A binder for this site has to cover a largely helical surface where aromatic and aliphatic side chains lie among polar groups and arginines, burying the greasy parts without leaving a charge or hydrogen-bonding group stranded. The target was an HTH MarR-type domain-containing protein from Desulfovibrionaceae, and the binder was an 89-residue minibinder. Every structure and change in binding described here was computed, and none was measured.

Target sequence: MDAYIEHGNSAEGELPRLGRCMDRMHSLAAAQIFSHMAGSMRSGDISFSQINVLFWLYGHGPQRIADLAQATRLSHCAMSRLVSRLESDGLASKQENAANRRERLIGLTPGGLDFLRDLQRNTAAAYENVFTGVPPELRGELLAVLERLLPLLPRPEYLVGALNRR

Starting binder sequence: MSKPDEAVEKLVRVLAYYPNYGYAHKIMNRLREVVEESGMTIEEIIEAIKEYAKSNPEKKPFLEAIAVILQEMFPDYAEEFEELLKELE

Folding the sequences together gives this model.
Amino acid sequence: MDAYIEHGNSAEGELPRLGRCMDRMHSLAAAQIFSHMAGSMRSGDISFSQINVLFWLYGHGPQRIADLAQATRLSHCAMSRLVSRLESDGLASKQENAANRRERLIGLTPGGLDFLRDLQRNTAAAYENVFTGVPPELRGELLAVLERLLPLLPRPEYLVGALNRR
Amino acid sequence: MSKPDEAVEKLVRVLAYYPNYGYAHKIMNRLREVVEESGMTIEEIIEAIKEYAKSNPEKKPFLEAIAVILQEMFPDYAEEFEELLKELE
């Protein structure tokens, strides 16, 4: 941990130092997110493949099982079983295409969308936990800078606006 | 740093750089690429994770997540990953 920061020399410019600081903070939040996820997956509540499919459906809308299988590099049989599990848990459902009744599509339910919102909320909560022990005045200074900085940066298309309420 | 340590570092970096569940697709693809590029067998990767965890206990949350995801991706090795997960506790 200290090696990341302490290996910089005093003549090093701001960008490399900023990069190492952000990498450390990023890693702390990620560790909490994936520790929680690993626990949930070991208990059998959800699999990483199921999370992958749910986010794919969110980003691409209703899909045929064959298309989901191709996108995730799973067999059609494995995808059928995964989808059946998602349906059983109320996270996804078969949806009829009124224009083509032979075409069965899999899409998110309101429960599936709520599940994804909860996962996104856990991501924000992990960053909150990183800052819990930081003095409030210092957190406030950082927040003020971030609120000025973030509008100057590109917005990730597939994450922030869709699941985080503005 | 040894070749096995480098492979595990890359696996950890995948999760560290994609800290959101919305990246699940990229995470799975990138983990598969790291495994393939390493030239290591799955048994060798499991052993490398064990040894890496001894020297890098602060990385255990990433290593547990990696093990669970790889267990799903390589189900023929499910029992071996389960033993790894017990050791990471």

In the starting model, the binder's first helix and the following loop lay against target His26, Phe34 and a hydrophobic patch around Met37, Ile51, Phe55 and Leu119. Its second helix met target Phe48, Asn52 and Trp56, while its fourth ran from target Ala30 to Ser49. Each round made substitutions in the running best, initially this design, and was compared with it.

Round 1 made Ile69Thr in the binder's fourth helix, and the predicted effect was negative. Isoleucine had rested against target Phe48, and threonine still did, while binder Glu72 gained a hydrogen bond to target Ser47. Threonine is smaller and brings a hydroxyl to an aromatic ring, so the hydrophobic contact was probably poorer. Ile69 stayed.

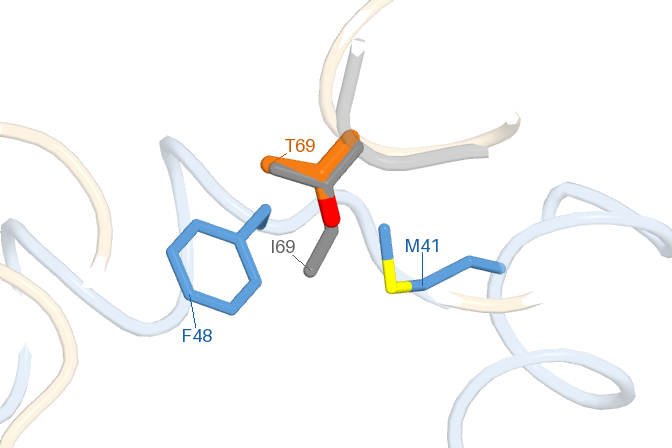
Ile69Thr beside target Met41 and Phe48, with the old side chain gray, the new one orange and target residues blue, as in all the close-ups. Only one of the repeated predictions is pictured each time, with dashes for its possible hydrogen bonds; some don't hold up in repeat predictions, and the text doesn't count them.

Round 2 combined Leu15Asn in the first helix with Tyr21Val in the loop, and the design was predicted to bind more weakly. Asn15 kept leucine's contact with target Phe34 and made a backbone hydrogen bond to target His26, but binder Ala16 lost its own bond to that histidine and binder Ile27 left Phe34. Tyr21 had hydrogen-bonded to the backbone of target Ile33. Valine gave up that bond and the contacts with target Ile33 and Phe55, kept Met37, Ile51 and Leu119, and added Phe48. Either change could have been responsible, and both were dropped.

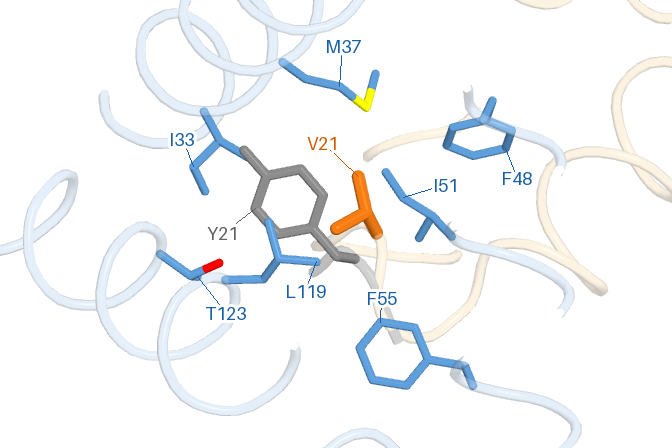
Tyr21Val among target Ile33, Met37, Phe48, Ile51, Phe55 and Leu119.

Ile27Asn and Lys86Ala, in round 3, were disfavored by the calculation. Ile27, on the second helix, had bridged target Phe34 and Phe48, whereas asparagine reached only Phe48. Position 86, on the fifth helix, merely grazed target Arg42 with either side chain. Binder Tyr21 gained a hydrogen bond to target His36, and binder Phe62 a contact with Phe34. An amide between two phenyl rings seemed the likelier liability, though it was not tested alone. Neither substitution was kept.

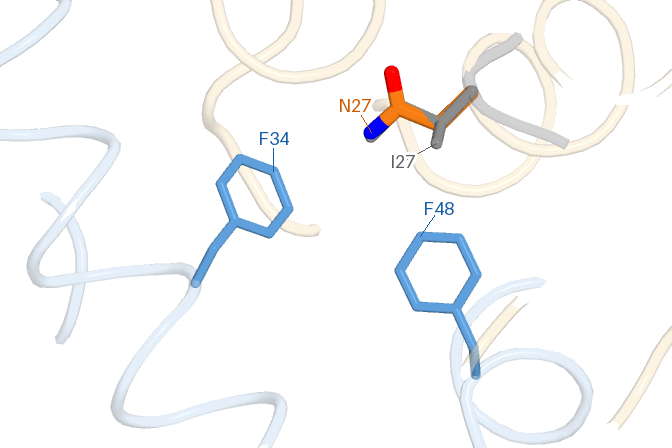
Ile27Asn with target Phe34 and Phe48.

Round 4 introduced Tyr23Phe and Glu72Lys, which together were predicted to impair binding severely. In the loop, Tyr23 had leaned on target Tyr158. On the fourth helix, Glu72 had lain against target Ser47 and Phe48, hydrogen-bonding to the backbone of Phe48 and Ser49 and to the Ser49 side chain. The variant could not be placed reliably on the target, so its contacts were unknown. Lysine cannot accept hydrogen bonds as a carboxylate does, which offered a plausible explanation without clearing Tyr23Phe. The pair was discarded.

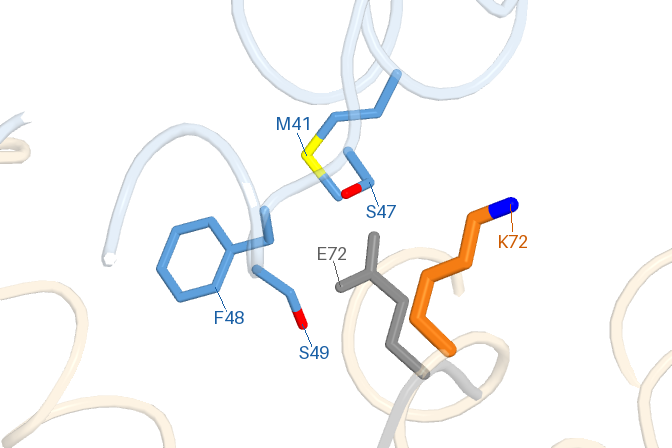
Glu72Lys with target Met41, Ser47, Phe48 and Ser49.

With Tyr21Asp and Glu72Gln in round 5, the predicted effect was strongly negative. Again no trustworthy bound arrangement emerged. Aspartate would have put a charge into the hydrophobic patch that tyrosine had occupied, and glutamine would have removed the charge from the hydrogen bonds around target Ser49. Both were plausible costs that could not be separated, and the starting design remained the running best.

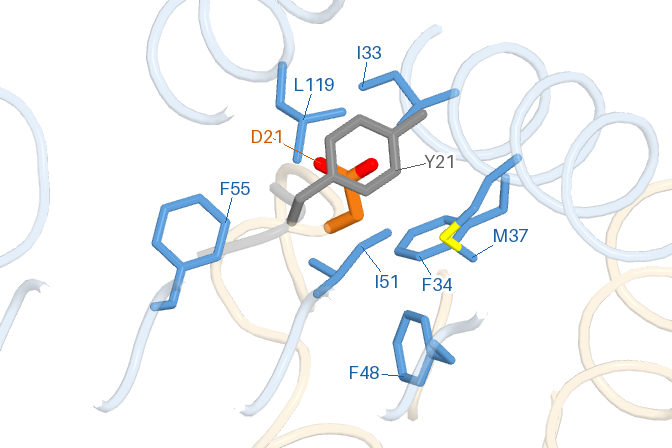
Tyr21Asp with target Ile33, Met37, Ile51, Phe55 and Leu119.

Round 6 made Val68Leu on the fourth helix, and the binder was predicted to bind more tightly. Valine had touched target Met41 and Arg42, and leucine held both while extending to Ala38. Binder Phe62 also gained target Phe34, and the backbone of binder Leu85 formed a hydrogen bond with Arg42. The extra carbon probably filled this nonpolar space more completely, and leucine also suits a helix better than valine. Leu68 entered the running best.

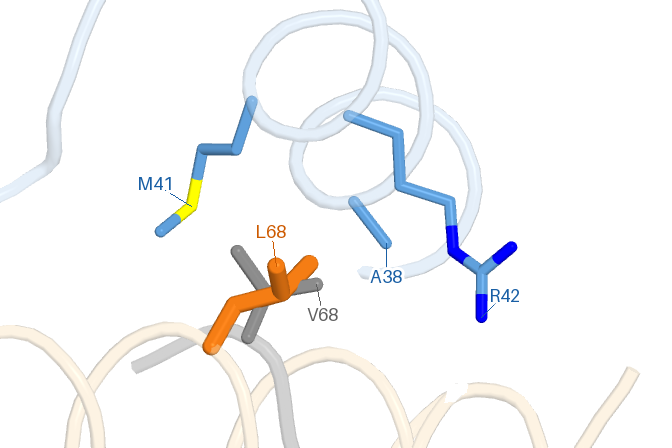
Val68Leu with target Ala38, Met41 and Arg42.

The calculation favored round 7, which paired Pro19Ala with Tyr21Pro in the loop. Pro19 had touched target His26 and Ala30, and alanine retained only Ala30. In the running best, Tyr21 had hydrogen-bonded to target His36 and the Met37 backbone while contacting Met37, Ile51, Phe55, Leu119 and Asn122. Proline kept just Met37, Phe55 and Leu119. The thinner contacts did not explain the gain, though moving the proline may have set the loop in a more suitable shape. Both substitutions were carried forward, with no way to divide the credit.

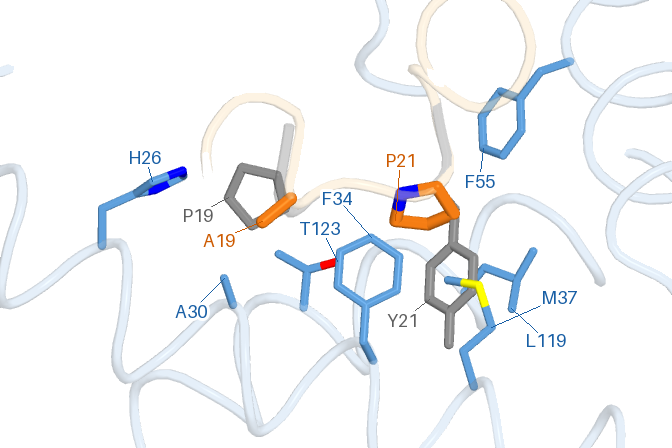
Tyr21Pro and Pro19Ala with target His26, Ala30, Met37, Phe55 and Leu119.

In round 8, His25Leu and Phe62Tyr gave a design predicted to bind much more weakly. Leu25, on the second helix, preserved histidine's backbone hydrogen bond to target Asn52 and its contact with Trp56, and packed against Asn52 too, but lost a hydrogen bond to the target Ala71 backbone. Tyr62, on the fourth helix, kept phenylalanine's contacts with target Ala30, Ala31 and Phe34 and added hydrogen bonds to the Ser27 and Ala31 backbone. The lost histidine bond or the cost of burying a hydroxyl may have mattered, but the contacts did not account for so large a drop. Both were set aside.

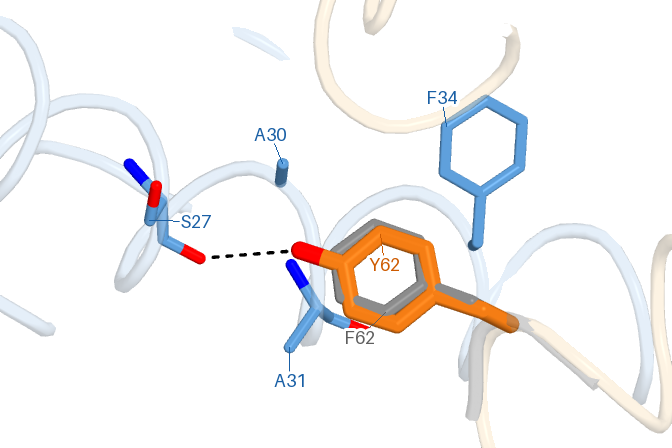
Phe62Tyr with target Ser27, Ala30, Ala31 and Phe34.

Ala24Met, in round 9, was predicted to impair binding. On the second helix, alanine had nestled against target Phe48, Ile51 and Asn52, and methionine lost all three, reaching Met37 instead. Binder His25 lost its backbone hydrogen bond to Asn52, and binder Pro21 traded target Leu119 for Gln120. The long side chain apparently did not fit where a methyl group had allowed close approach, and Ala24 was retained.

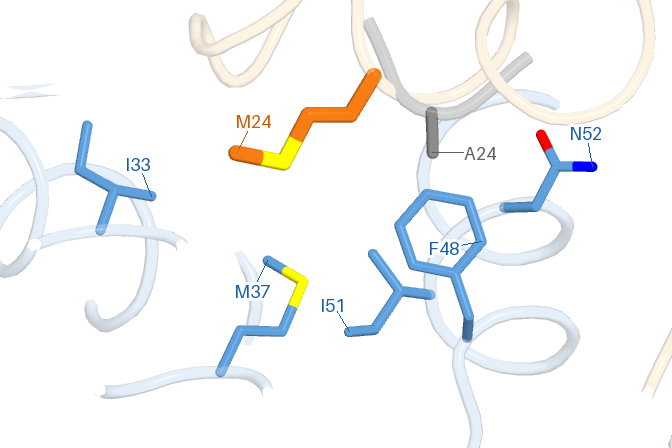
Ala24Met with target Met37, Phe48, Ile51 and Asn52.

Round 10 tried Leu68Ser, which the calculation disfavored. Of leucine's target partners, Ala38, Met41 and Arg42, serine held only Met41. Nearby, binder Glu64 lost its contacts with Ala38 and Arg42, including the salt bridge to the arginine. As with the comparison against valine, this suggested that nonpolar bulk helped seat the fourth helix. Leucine stayed.

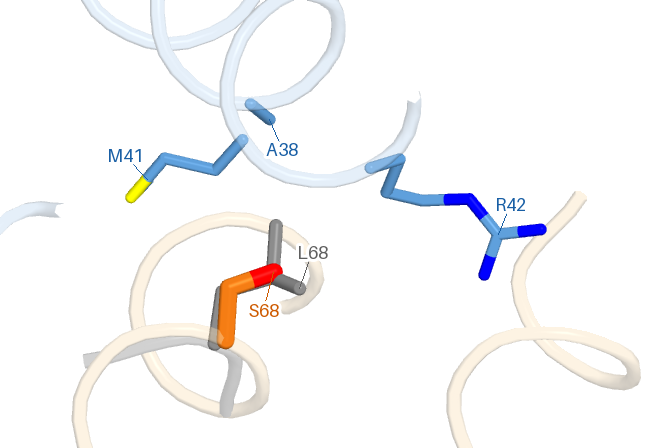
Leu68Ser with target Ala38, Met41 and Arg42.

Round 11 brought in Ala16Ile and Gly22Tyr, and the predicted effect was positive. On the first helix, position 16 made the same backbone hydrogen bond to target His26 as before. In the loop, Gly22 had only brushed target Phe55, whereas tyrosine lay against Phe55, Tyr58, Glu157 and Tyr158. Giving that aromatic cluster a ring to pack with was the likelier source of the gain, although no variant isolated it. Both substitutions joined the running best.

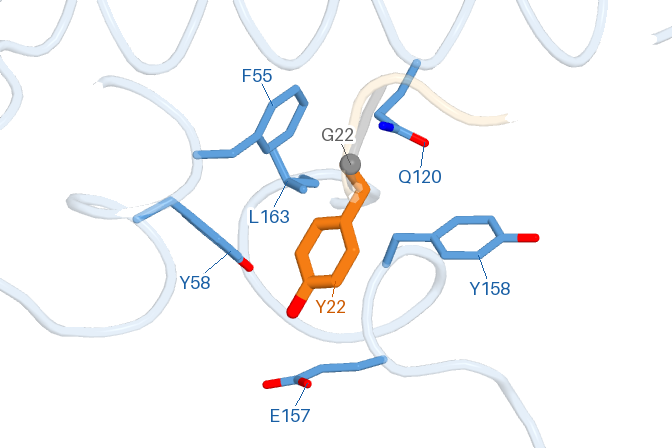
Gly22Tyr with target Phe55, Tyr58, Glu157 and Tyr158.

Leu15Met, in round 12, left predicted binding essentially unchanged. Both side chains rested on target Phe34, suggesting that either nonpolar shape served there. Leu15 was kept.

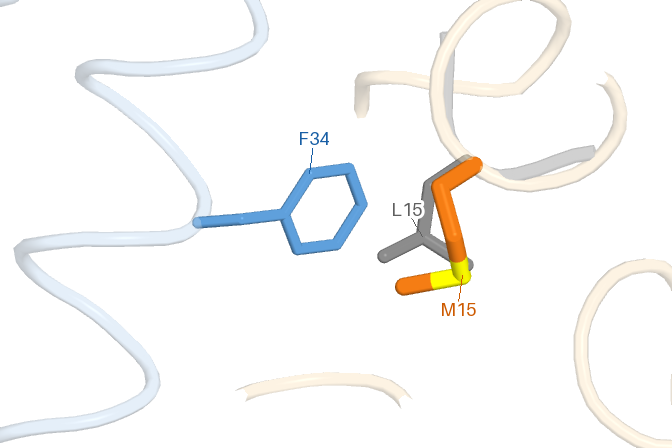
Leu15Met beside target Phe34.

For Glu36Gln with Glu89Asn in round 13, the predicted effect was neutral. Glu36, on the second helix, had scarcely reached target Arg73, and the C-terminal Glu89 had formed a salt bridge with target Arg42. Neither amide found a stable partner. An ion pair at a chain end, probably mobile and solvated, seemed to be worth little. The running best stood.

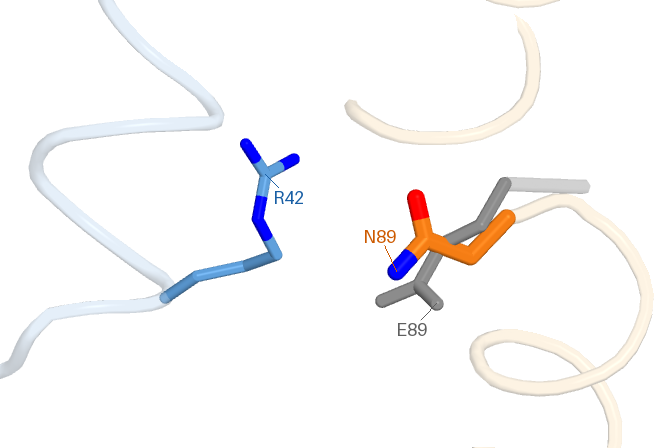
Glu89Asn with target Arg42.

Round 14 made Arg32Tyr on the second helix, and the calculation showed no clear preference. Arg32 had lain against target Arg73, putting two positive charges close together. Tyrosine kept the contact without the repulsion, while binder Asn29 gained a hydrogen bond to Arg73 and binder His25 one to the target Ala71 backbone. These apparent advantages did not register, perhaps because water screened this edge of the site. Arg32 remained.

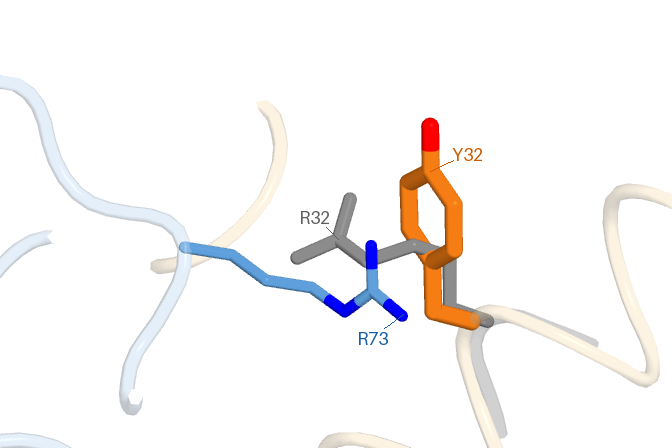
Arg32Tyr beside target Arg73.

With Asn29His in round 15, the design was predicted to bind about as well as before. Asparagine, on the second helix, had only skimmed target Arg73, and histidine made no persistent contact, so there was probably little to lose. The substitution was not adopted.

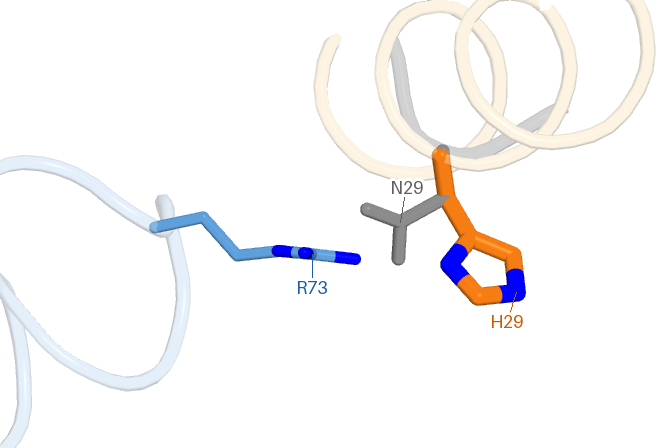
Asn29His with target Arg73.

Round 16 combined Glu36Asp and Pro61Glu, with no appreciable predicted effect. Aspartate lost the glancing contact that Glu36 had made with target Arg73. On the fourth helix, Pro61 had touched target Ala31 and Ser35, and glutamate kept only Ser35. Both positions appeared tolerant, and the running best was unchanged.

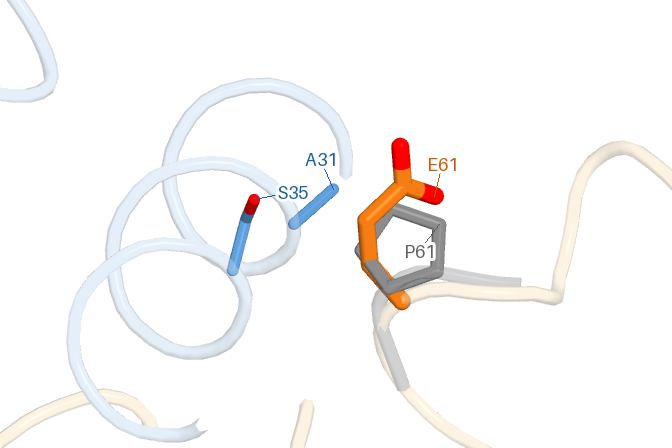
Pro61Glu with target Ala31 and Ser35.

Ala24Pro and Leu68Ala, in round 17, were strongly disfavored by the calculation. Proline kept alanine's contacts with target Phe48, Ile51 and Asn52 and added Phe55, but Ala68 lost target Ala38 and Arg42, retaining only Met41. In the loop, binder Asn20 lost its hydrogen bond to target Gln120 and its contact with Tyr158, and binder Tyr22 left target Glu157. Shrinking position 68 probably cost packing, as it had with serine, and proline may have disturbed the neighboring loop. Neither was kept.

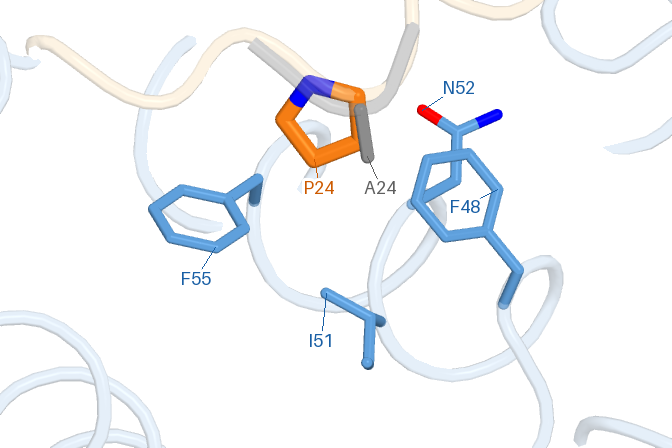
Ala24Pro with target Phe48, Ile51, Asn52 and Phe55.

The best design overall was the one from round 11, carrying Ala16Ile, Pro19Ala, Tyr21Pro, Gly22Tyr and Val68Leu. It was predicted to bind far more tightly than the starting design, with a confidently modelled interface.

Final binder sequence: MSKPDEAVEKLVRVLIYYANPYYAHKIMNRLREVVEESGMTIEEIIEAIKEYAKSNPEKKPFLEAIALILQEMFPDYAEEFEELLKELE

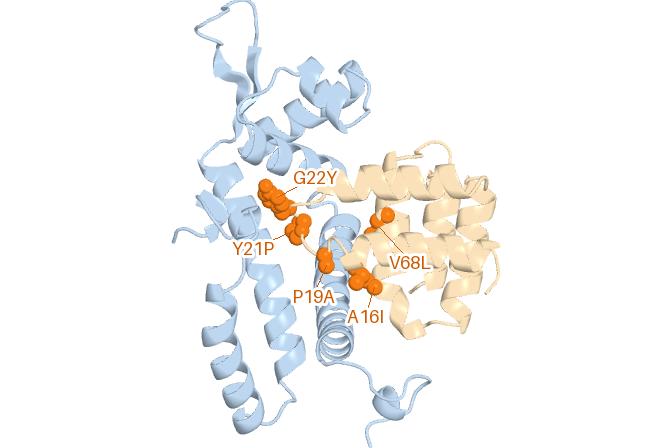
The whole final complex, with the target pale blue, the binder pale orange and the side chains that differ from the start as orange spheres.

The predictions favored a binder that covered the target's hydrophobic surface with closely fitted side chains. Single substitutions supported leucine at binder position 68 against target Ala38, Met41 and Arg42, isoleucine at 69 against target Phe48, small alanine at 24, and leucine or methionine at 15 against target Phe34. Paired substitutions pointed, less certainly, to Ala19 with Pro21 in the loop and to tyrosine at 22 among target Phe55, Tyr58 and Tyr158. They also argued for keeping binder Ile27 between target Phe34 and Phe48, His25 by Trp56, Phe62 by Ala30 and Ala31, and the Glu72 carboxylate at Ser49.

The changes to avoid, by these predictions, were polar groups in the hydrophobic contacts, a long side chain at binder position 24 and a small one at 68. Binder positions 29, 32, 36, 61 and 89 accepted the replacements tried with little predicted effect, so adjusting charges there offered less than fitting the nonpolar center of the site.